# Side-chain replacements in a minibinder for a Devosia DUF4136 protein

The target is a DUF4136 domain-containing protein from Devosia.

Target sequence: MRTIAPLFALALLVLPATAQETWSAYENPAFNYAVDIPPGFEGQGAEANGSGETFLFDGRVGRLKIWAAPLGASGFETESYGQLASDMASGWGVTERSTTPTWATWSGAKKDRVLKEHMIALCDGKAYAALRFDYAQTDRSKFDPLVDQLVASLKADC

Starting minibinder: QDDDGSSIFQFFFYKFQEAKEISSPDDLKKIIEFVKEFFDEYVENGGYYDDYNDDDREFFSEFYKLIIRELEKRLKKRQ

A model of the two together, with the target as the first chain:
């Protein structure tokens, strides 16, 4: 009787750990919202009031600002119209705008920059959260693909 | 007045922000009347309208309605 030990050549394929660029979670407990931060965006430090943070890609090539603020008595829709009006007044060519009682979004172009802003009402109706993403028009191929996922990731933590 | 690219949106936005700090009912009434008169003169009667497309005019009318509604609601609270 001879048992030849089966040589299981364990071809553990060392799949290259594809360094898949992964998004990281940003959670804000002061205002109860969350958003996902694209890979390569480096935080510049929390805002002093705990409302959010600015993230930069490669210094200043891409800029992502995340924040929240109280609505006061004016309500979400009035606040979102006011911010959109401020961008129009600052010379942004605004496109693809939608404003609703509970969320707002718009795209913009000004000189050599493009902009995306998205706002959501927070669960208690007393605050909003927002993101503002701007980058050079020459970098659209790099950053345009991130926009929809970024916008979709901004959520109230109810 | 100047040619720095200032727009009717900047004017309304600044008046809305200014009105947020107003507590007196008489001063709120004055701001409401001023905003209505400015809108009539510069938006409906053709002042700055030629500088804006139809989408911008629609947005501006919607923003004006929101501002007036908010200011009138604030005035009711003070009376």

All structures and effects on binding described here are computed, and none has been tested by experiment.

## Phe9Met and Glu70Val

Changing the binder's phenylalanine 9 to methionine and glutamate 70 to valine leaves predicted binding about the same. Phe9, in helix 1, lies against target Met88 and Ala89, while Glu70, in helix 3, meets target Ser74. The variant cannot be placed reliably, so its contacts are unknown. The starting design remains the running best.

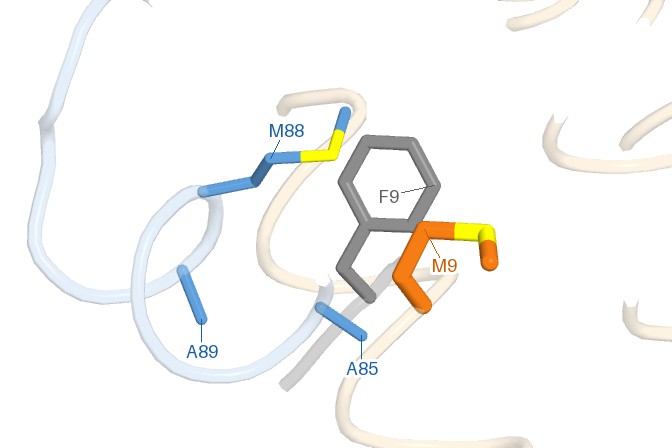
Phe9Met near target Ala85, Met88 and Ala89, with the old side chain gray, the new one orange and target residues blue. Here and below, any dashes link polar atoms that lie close in one sampled model; the text follows the consensus of the predictions, so the two can differ.

## Phe9Leu, Glu62Phe and Leu66Thr

With phenylalanine 9 to leucine, glutamate 62 to phenylalanine and leucine 66 to threonine, the design is predicted to bind more weakly. Binder Glu62 and Leu66 both touch target Tyr81. Phenylalanine cannot keep the glutamate's hydrogen bond, and threonine offers less nonpolar surface than leucine. Either could matter, but the pose is uncertain.

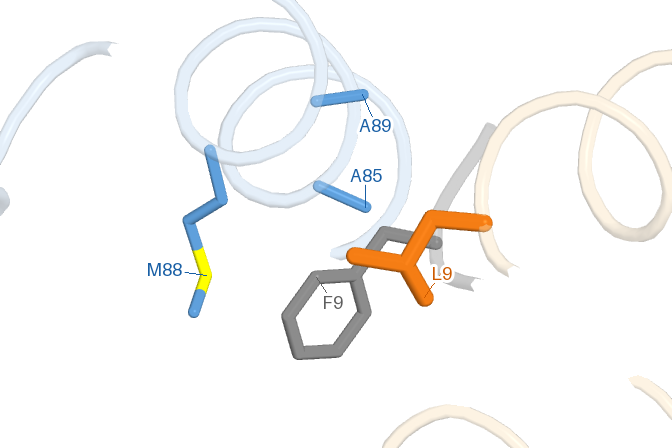
Phe9Leu, laid onto the earlier pose, near target Ala85, Met88 and Ala89.

## Asp55Glu and Phe59Met

Predicted binding is weaker for aspartate 55 to glutamate with phenylalanine 59 to methionine. Binder Asp55 only grazes target Arg97, whereas Phe59 spans target Tyr81, Leu84, Ala85, Met88 and Arg97. A flexible chain may cover this patch less well than a flat ring, though no dependable pose confirms it.

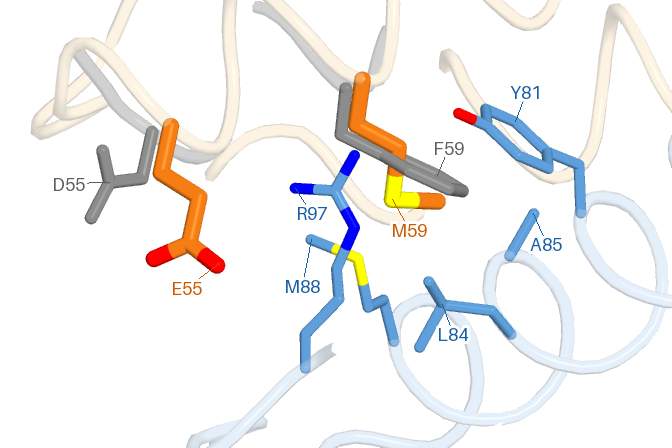
Phe59Met and Asp55Glu with target Tyr81, Leu84, Met88 and Arg97.

## Phe16Tyr

On its own, phenylalanine 16 to tyrosine is computed to be favorable. The helix 1 ring keeps its contact with target Thr78 and now also touches and hydrogen-bonds to target Ser74. The added hydroxyl seems to suit this polar edge. Elsewhere, binder Phe9 reaches target Ala85, and binder Glu70 gains hydrogen bonds to target Thr78 and the Gly75 backbone. This design becomes the running best.

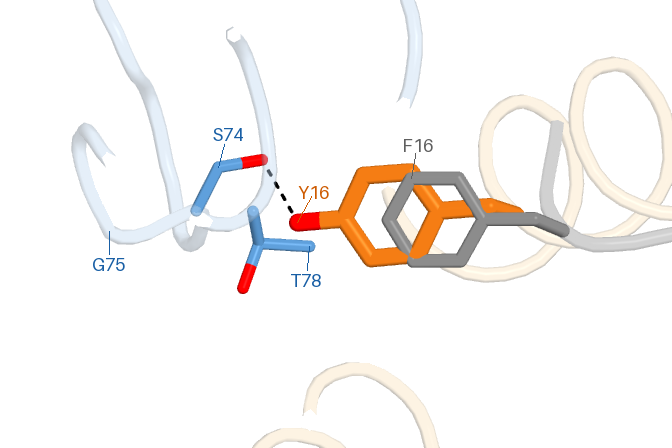
Phe16Tyr beside target Ser74, Gly75 and Thr78.

## Lys73Arg

Replacing lysine 73 with arginine puts the design behind in the prediction. This helix 3 lysine has no lasting contact with the target, the charge is conserved, and the variant's placement is unclear. The contacts do not explain the loss.

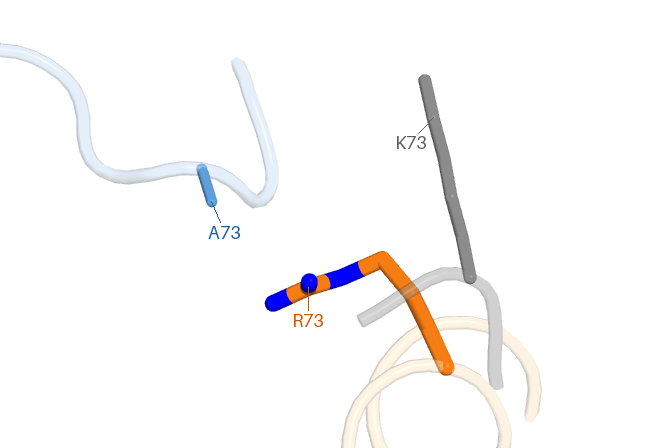
Lys73Arg near target Ala73.

## Phe13Glu, Phe59Leu, Glu70Val and Arg74Lys

Combining phenylalanine 13 to glutamate, phenylalanine 59 to leucine, glutamate 70 to valine and arginine 74 to lysine gives much weaker predicted binding. No reliable pose emerges. Plausible costs include a charge where binder Phe13 covered target Gly82, a smaller side chain at binder position 59, and the loss of Glu70's hydrogen bonds. Binder Arg74 had only brushed target Ala73.

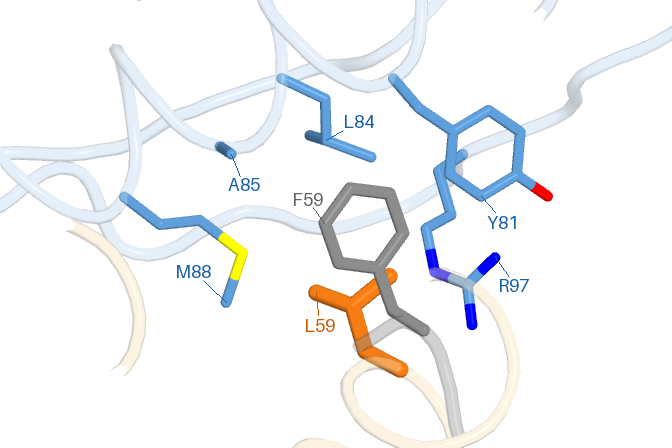
Phe59Leu with target Tyr81, Leu84, Ala85 and Met88.

## Ser6Met, Phe13Gln and Leu66Met

A design carrying serine 6 to methionine, phenylalanine 13 to glutamine and leucine 66 to methionine is expected to be a far weaker binder. Binder Ser6 has no regular partner, while Leu66 rests against target Glu77 and Tyr81. The pose is unresolved, but a polar amide may be poorly suited to covering target Gly82.

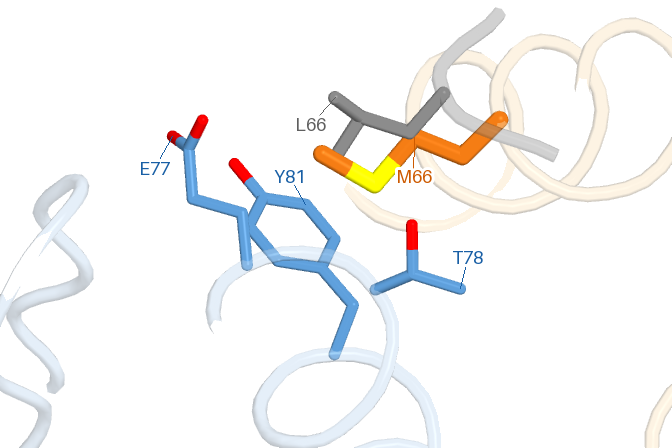
Leu66Met beside target Glu77, Thr78 and Tyr81.

## Phe9Val, Tyr16His and Glu62Pro

Together, phenylalanine 9 to valine, tyrosine 16 to histidine and glutamate 62 to proline are computed to be unfavorable. Histidine may be too short to reach target Ser74. Proline cannot keep the hydrogen bond to target Tyr81 and may distort binder helix 3. Without a trustworthy pose, both remain inferences.

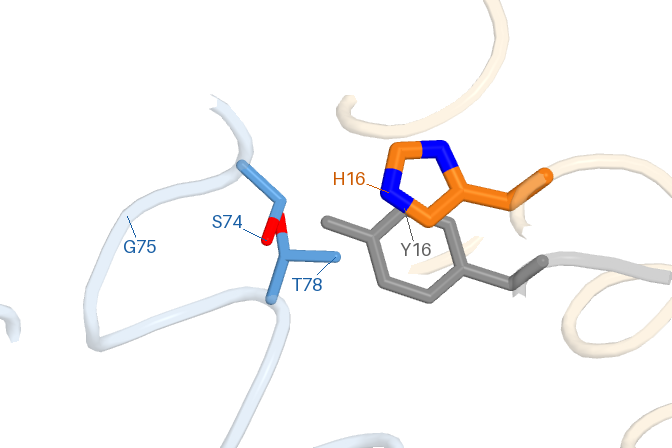
Tyr16His near target Ser74, Gly75 and Thr78.

## Tyr16Asn, Gln17Met and Phe59Tyr

Predicted binding is much weaker after tyrosine 16 to asparagine, glutamine 17 to methionine and phenylalanine 59 to tyrosine. Binder Gln17 only skims target Glu79. The other replacements remove the ring against target Thr78 and bring a hydroxyl to a largely nonpolar patch. Either may hurt, though the new arrangement is uncertain.

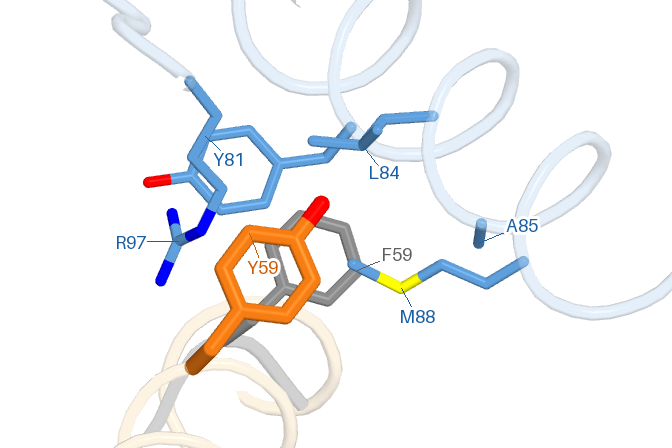
Phe59Tyr, laid onto the earlier pose, with target Tyr81, Leu84 and Met88.

## Phe13Glu, Gln17Tyr and Phe59Tyr

With phenylalanine 13 to glutamate, glutamine 17 to tyrosine and phenylalanine 59 to tyrosine, the design comes out far behind in the prediction. Binder Tyr16 is intact this time, but the pose is again doubtful. The cost may lie in shielding a carboxylate or hydroxyl from water against the target helix.

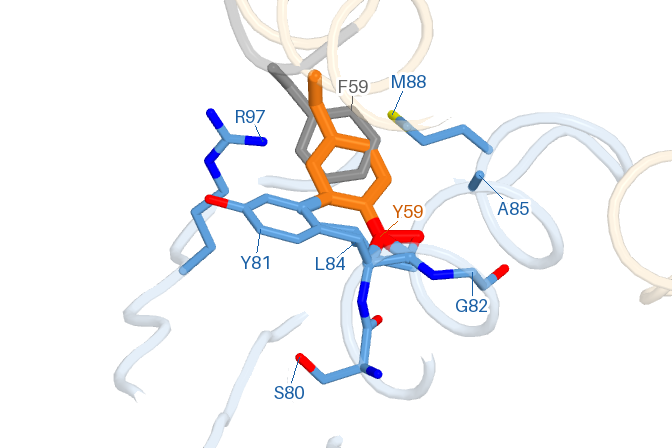
Phe59Tyr among target Tyr81, Leu84, Ala85, Met88 and Arg97.

## Phe63Asn

The single replacement of phenylalanine 63 with asparagine is predicted to make the design bind far more weakly. This helix 3 ring covers target Tyr81, Gly82 and Ala85. Small glycine and alanine residues leave room for a bulky partner, which a short, polar asparagine probably cannot supply. The variant has no well-defined placement.

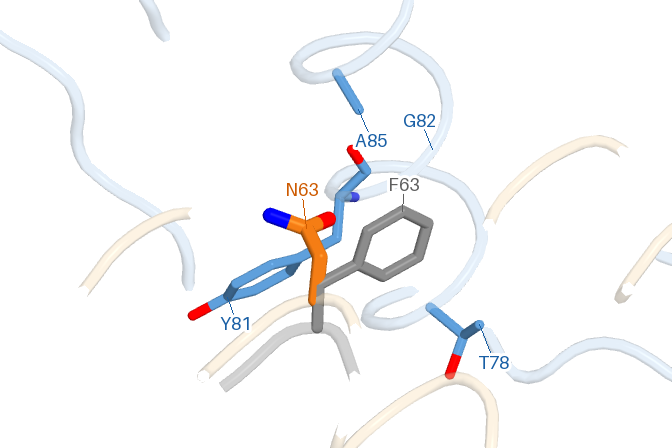
Phe63Asn, laid onto the earlier pose, with target Tyr81, Gly82 and Ala85.

## Phe9Ile, Phe59Val and Glu70Phe

Changing phenylalanine 9 to isoleucine, phenylalanine 59 to valine and glutamate 70 to phenylalanine weakens predicted binding. Valine is probably too small to stretch from target Tyr81 to Met88, and binder position 70 loses its hydrogen-bonding group. With the pose unsettled, the effects cannot be separated.

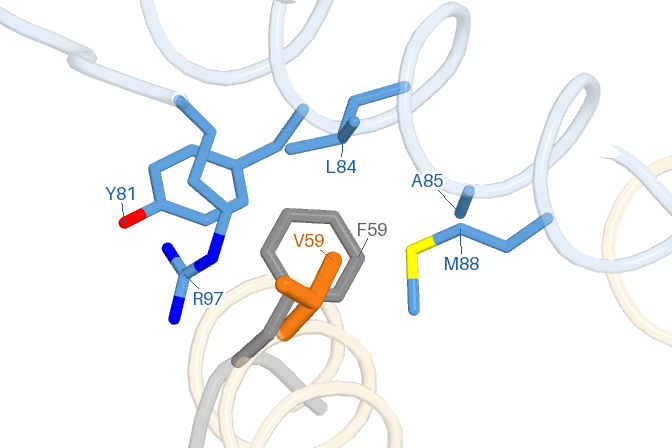
Phe59Val with target Tyr81, Leu84, Ala85 and Met88.

## Asp55Thr and Phe59Trp

Aspartate 55 to threonine with phenylalanine 59 to tryptophan is expected to give a weaker binder. In the running best, Asp55 has a backbone hydrogen bond with target Arg97. The pair removes a negative charge near that arginine and enlarges the ring, which may fit less well. The model cannot say where either settles.

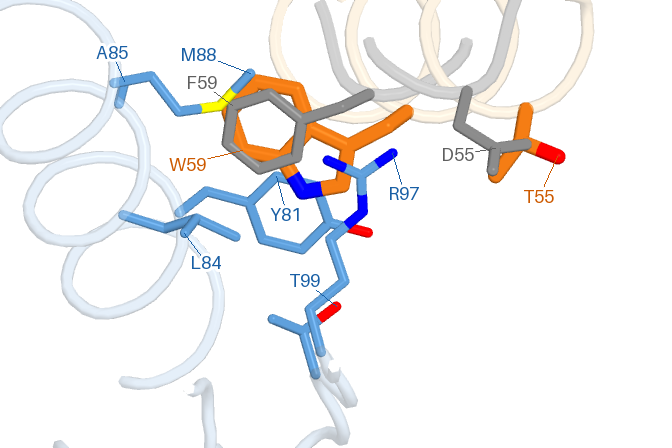
Phe59Trp and Asp55Thr with target Tyr81, Met88 and Arg97.

## Ser6Glu and Phe13Val

With serine 6 to glutamate and phenylalanine 13 to valine, the design is predicted to bind more tightly. Binder position 6 still lacks a persistent contact, while Val13 meets target Ala85 in place of Gly82. Binder Asp56 gains a salt bridge to target Arg97, and binder Leu66 reaches target Thr78. Set against the glutamate and glutamine variants, this suggests that position 13 needs nonpolar character more than bulk. Both replacements enter the running best.

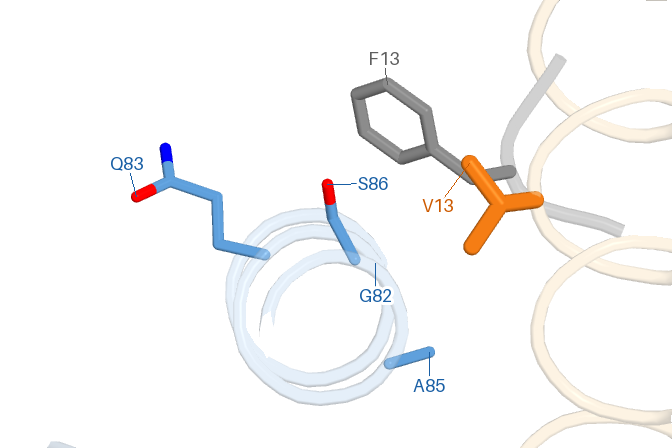
Phe13Val beside target Gly82, Ala85 and Ser86.

## Asp56Glu, Phe59Ile and Phe63Val

Aspartate 56 to glutamate, phenylalanine 59 to isoleucine and phenylalanine 63 to valine are together computed to be strongly unfavorable. The rings flanking target Tyr81 and Ala85 give way to smaller, branched side chains, and the salt-bridge partner of target Arg97 lengthens. The pose is unreliable, but nonpolar character alone may not suffice here.

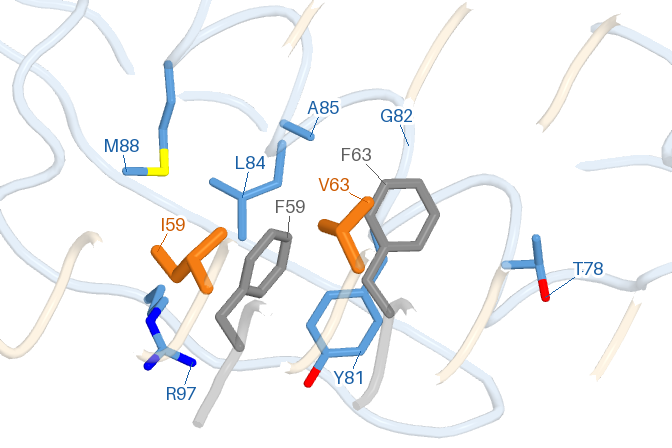
Phe59Ile and Phe63Val with target Tyr81, Gly82, Ala85 and Met88.

## Asp3Leu, Phe9Ile, Glu33Lys and Glu70Phe

Predicted binding is much stronger with aspartate 3 to leucine, phenylalanine 9 to isoleucine, glutamate 33 to lysine and glutamate 70 to phenylalanine. Binder positions 3 and 33 make no steady contacts. Ile9 keeps target Ala85 and Ala89 but releases Met88, which binder Phe60 now touches. Phe70 trades hydrogen bonds for contact with target loop residues Ala73 and Ser74. Binder Tyr16 reaches target Gly82, while Phe59 loses target Arg97 and Glu62 loses its hydrogen bond to target Tyr81.

Ile9 and Phe70 fared poorly alongside Val59, which casts suspicion on that valine, although the designs differ elsewhere too. Better nonpolar fit or reduced negative charge may help here, but no replacement is isolated. All four join the running best.

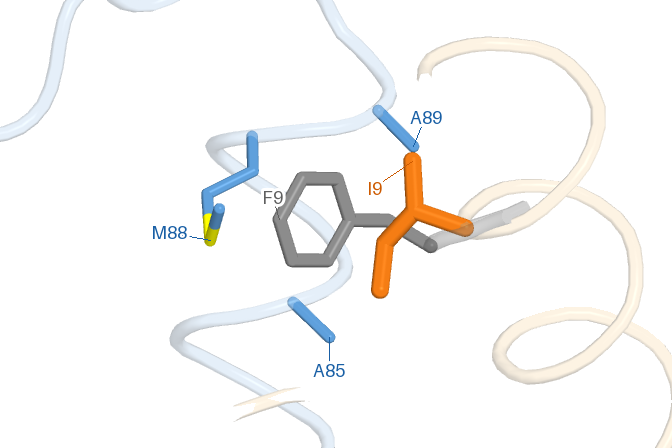
Phe9Ile near target Ala85, Met88 and Ala89.

## Gln10Gly, Glu58Gln and Arg74Lys

The design with glutamine 10 to glycine, glutamate 58 to glutamine and arginine 74 to lysine comes out ahead in the prediction. Binder Gly10 retains only marginal contact with target Ala89, Lys74 leaves target Ala73, and position 58 remains without a partner. Binder Glu62 regains its hydrogen bond to target Tyr81, but the replaced residues' own contacts do not explain the gain. This becomes the running best.

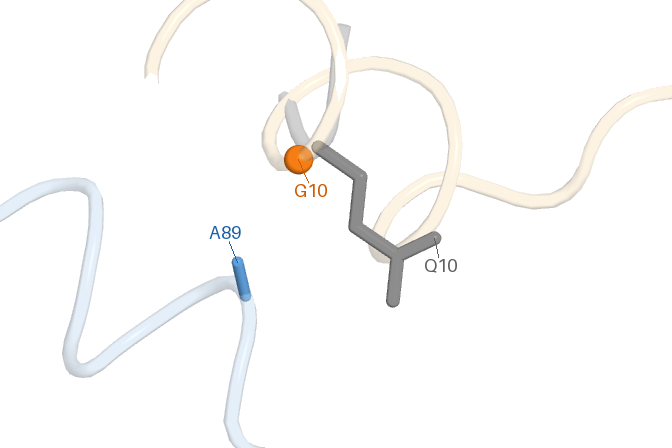
Gln10Gly beside target Ala89.

## Ser7Ala, Asp50Lys and Ser61Lys

Serine 7 to alanine, aspartate 50 to lysine and serine 61 to lysine leave predicted binding essentially unchanged. None of these binder positions holds a contact with the target before or after, so added positive charge is apparently not enough by itself. The running best stands.

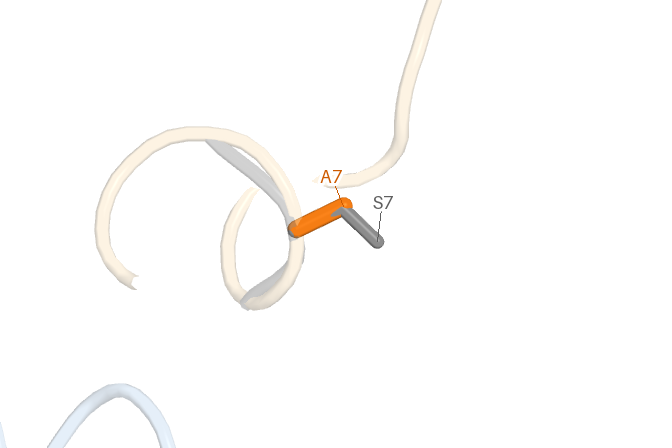
Ser7Ala, with no target residue close enough to be drawn.

## The final design and what the target wants

The best design overall is the one completed by Gly10, Gln58 and Lys74. It has a confidently modeled interface and is predicted to bind far more tightly than the start.

Final minibinder: QDLDGESIIGFFVYKYQEAKEISSPDDLKKIIKFVKEFFDEYVENGGYYDDYNDDDRQFFSEFYKLIIRFLEKKLKKRQ

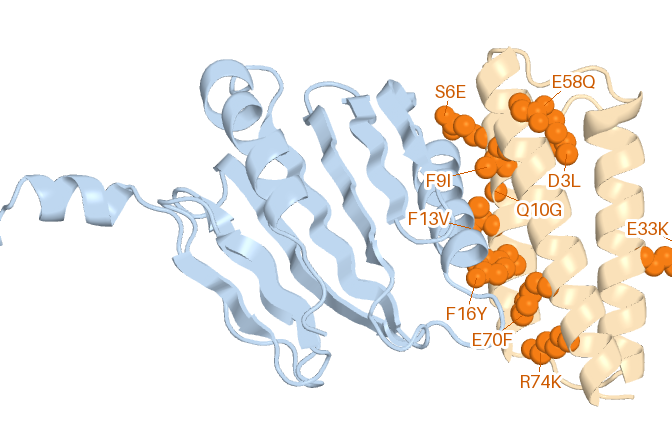
The final complex, with the target pale blue, the binder pale orange and side chains that differ from the start as orange spheres.

The predictions favor nonpolar cover for the target helix from Tyr81 to Ala89. Binder Phe59 and Phe63 supply its center, with Phe60 against target Met88 and Leu66 against target Tyr81. Compact Ile9 and Val13 suit the surface around target Ala85, and Phe70 is accommodated at the target's Ala73 and Ser74 loop, though each arrived with other replacements.

At the edges, the predictions favor matched polar groups. Binder Tyr16, the only gain isolated to one replacement, hydrogen-bonds to target Ser74 and Glu79 in the final model. Binder Glu62 hydrogen-bonds to target Tyr81, while binder Lys20 and Asp56 form salt bridges with target Glu79 and Arg97, respectively.

The predictions disfavor a small polar residue at binder position 63 and, with less certainty, polar residues at 13 or shorter ones at 16. Phe59 is best kept: it is never changed alone, but every design replacing it is predicted to bind more weakly.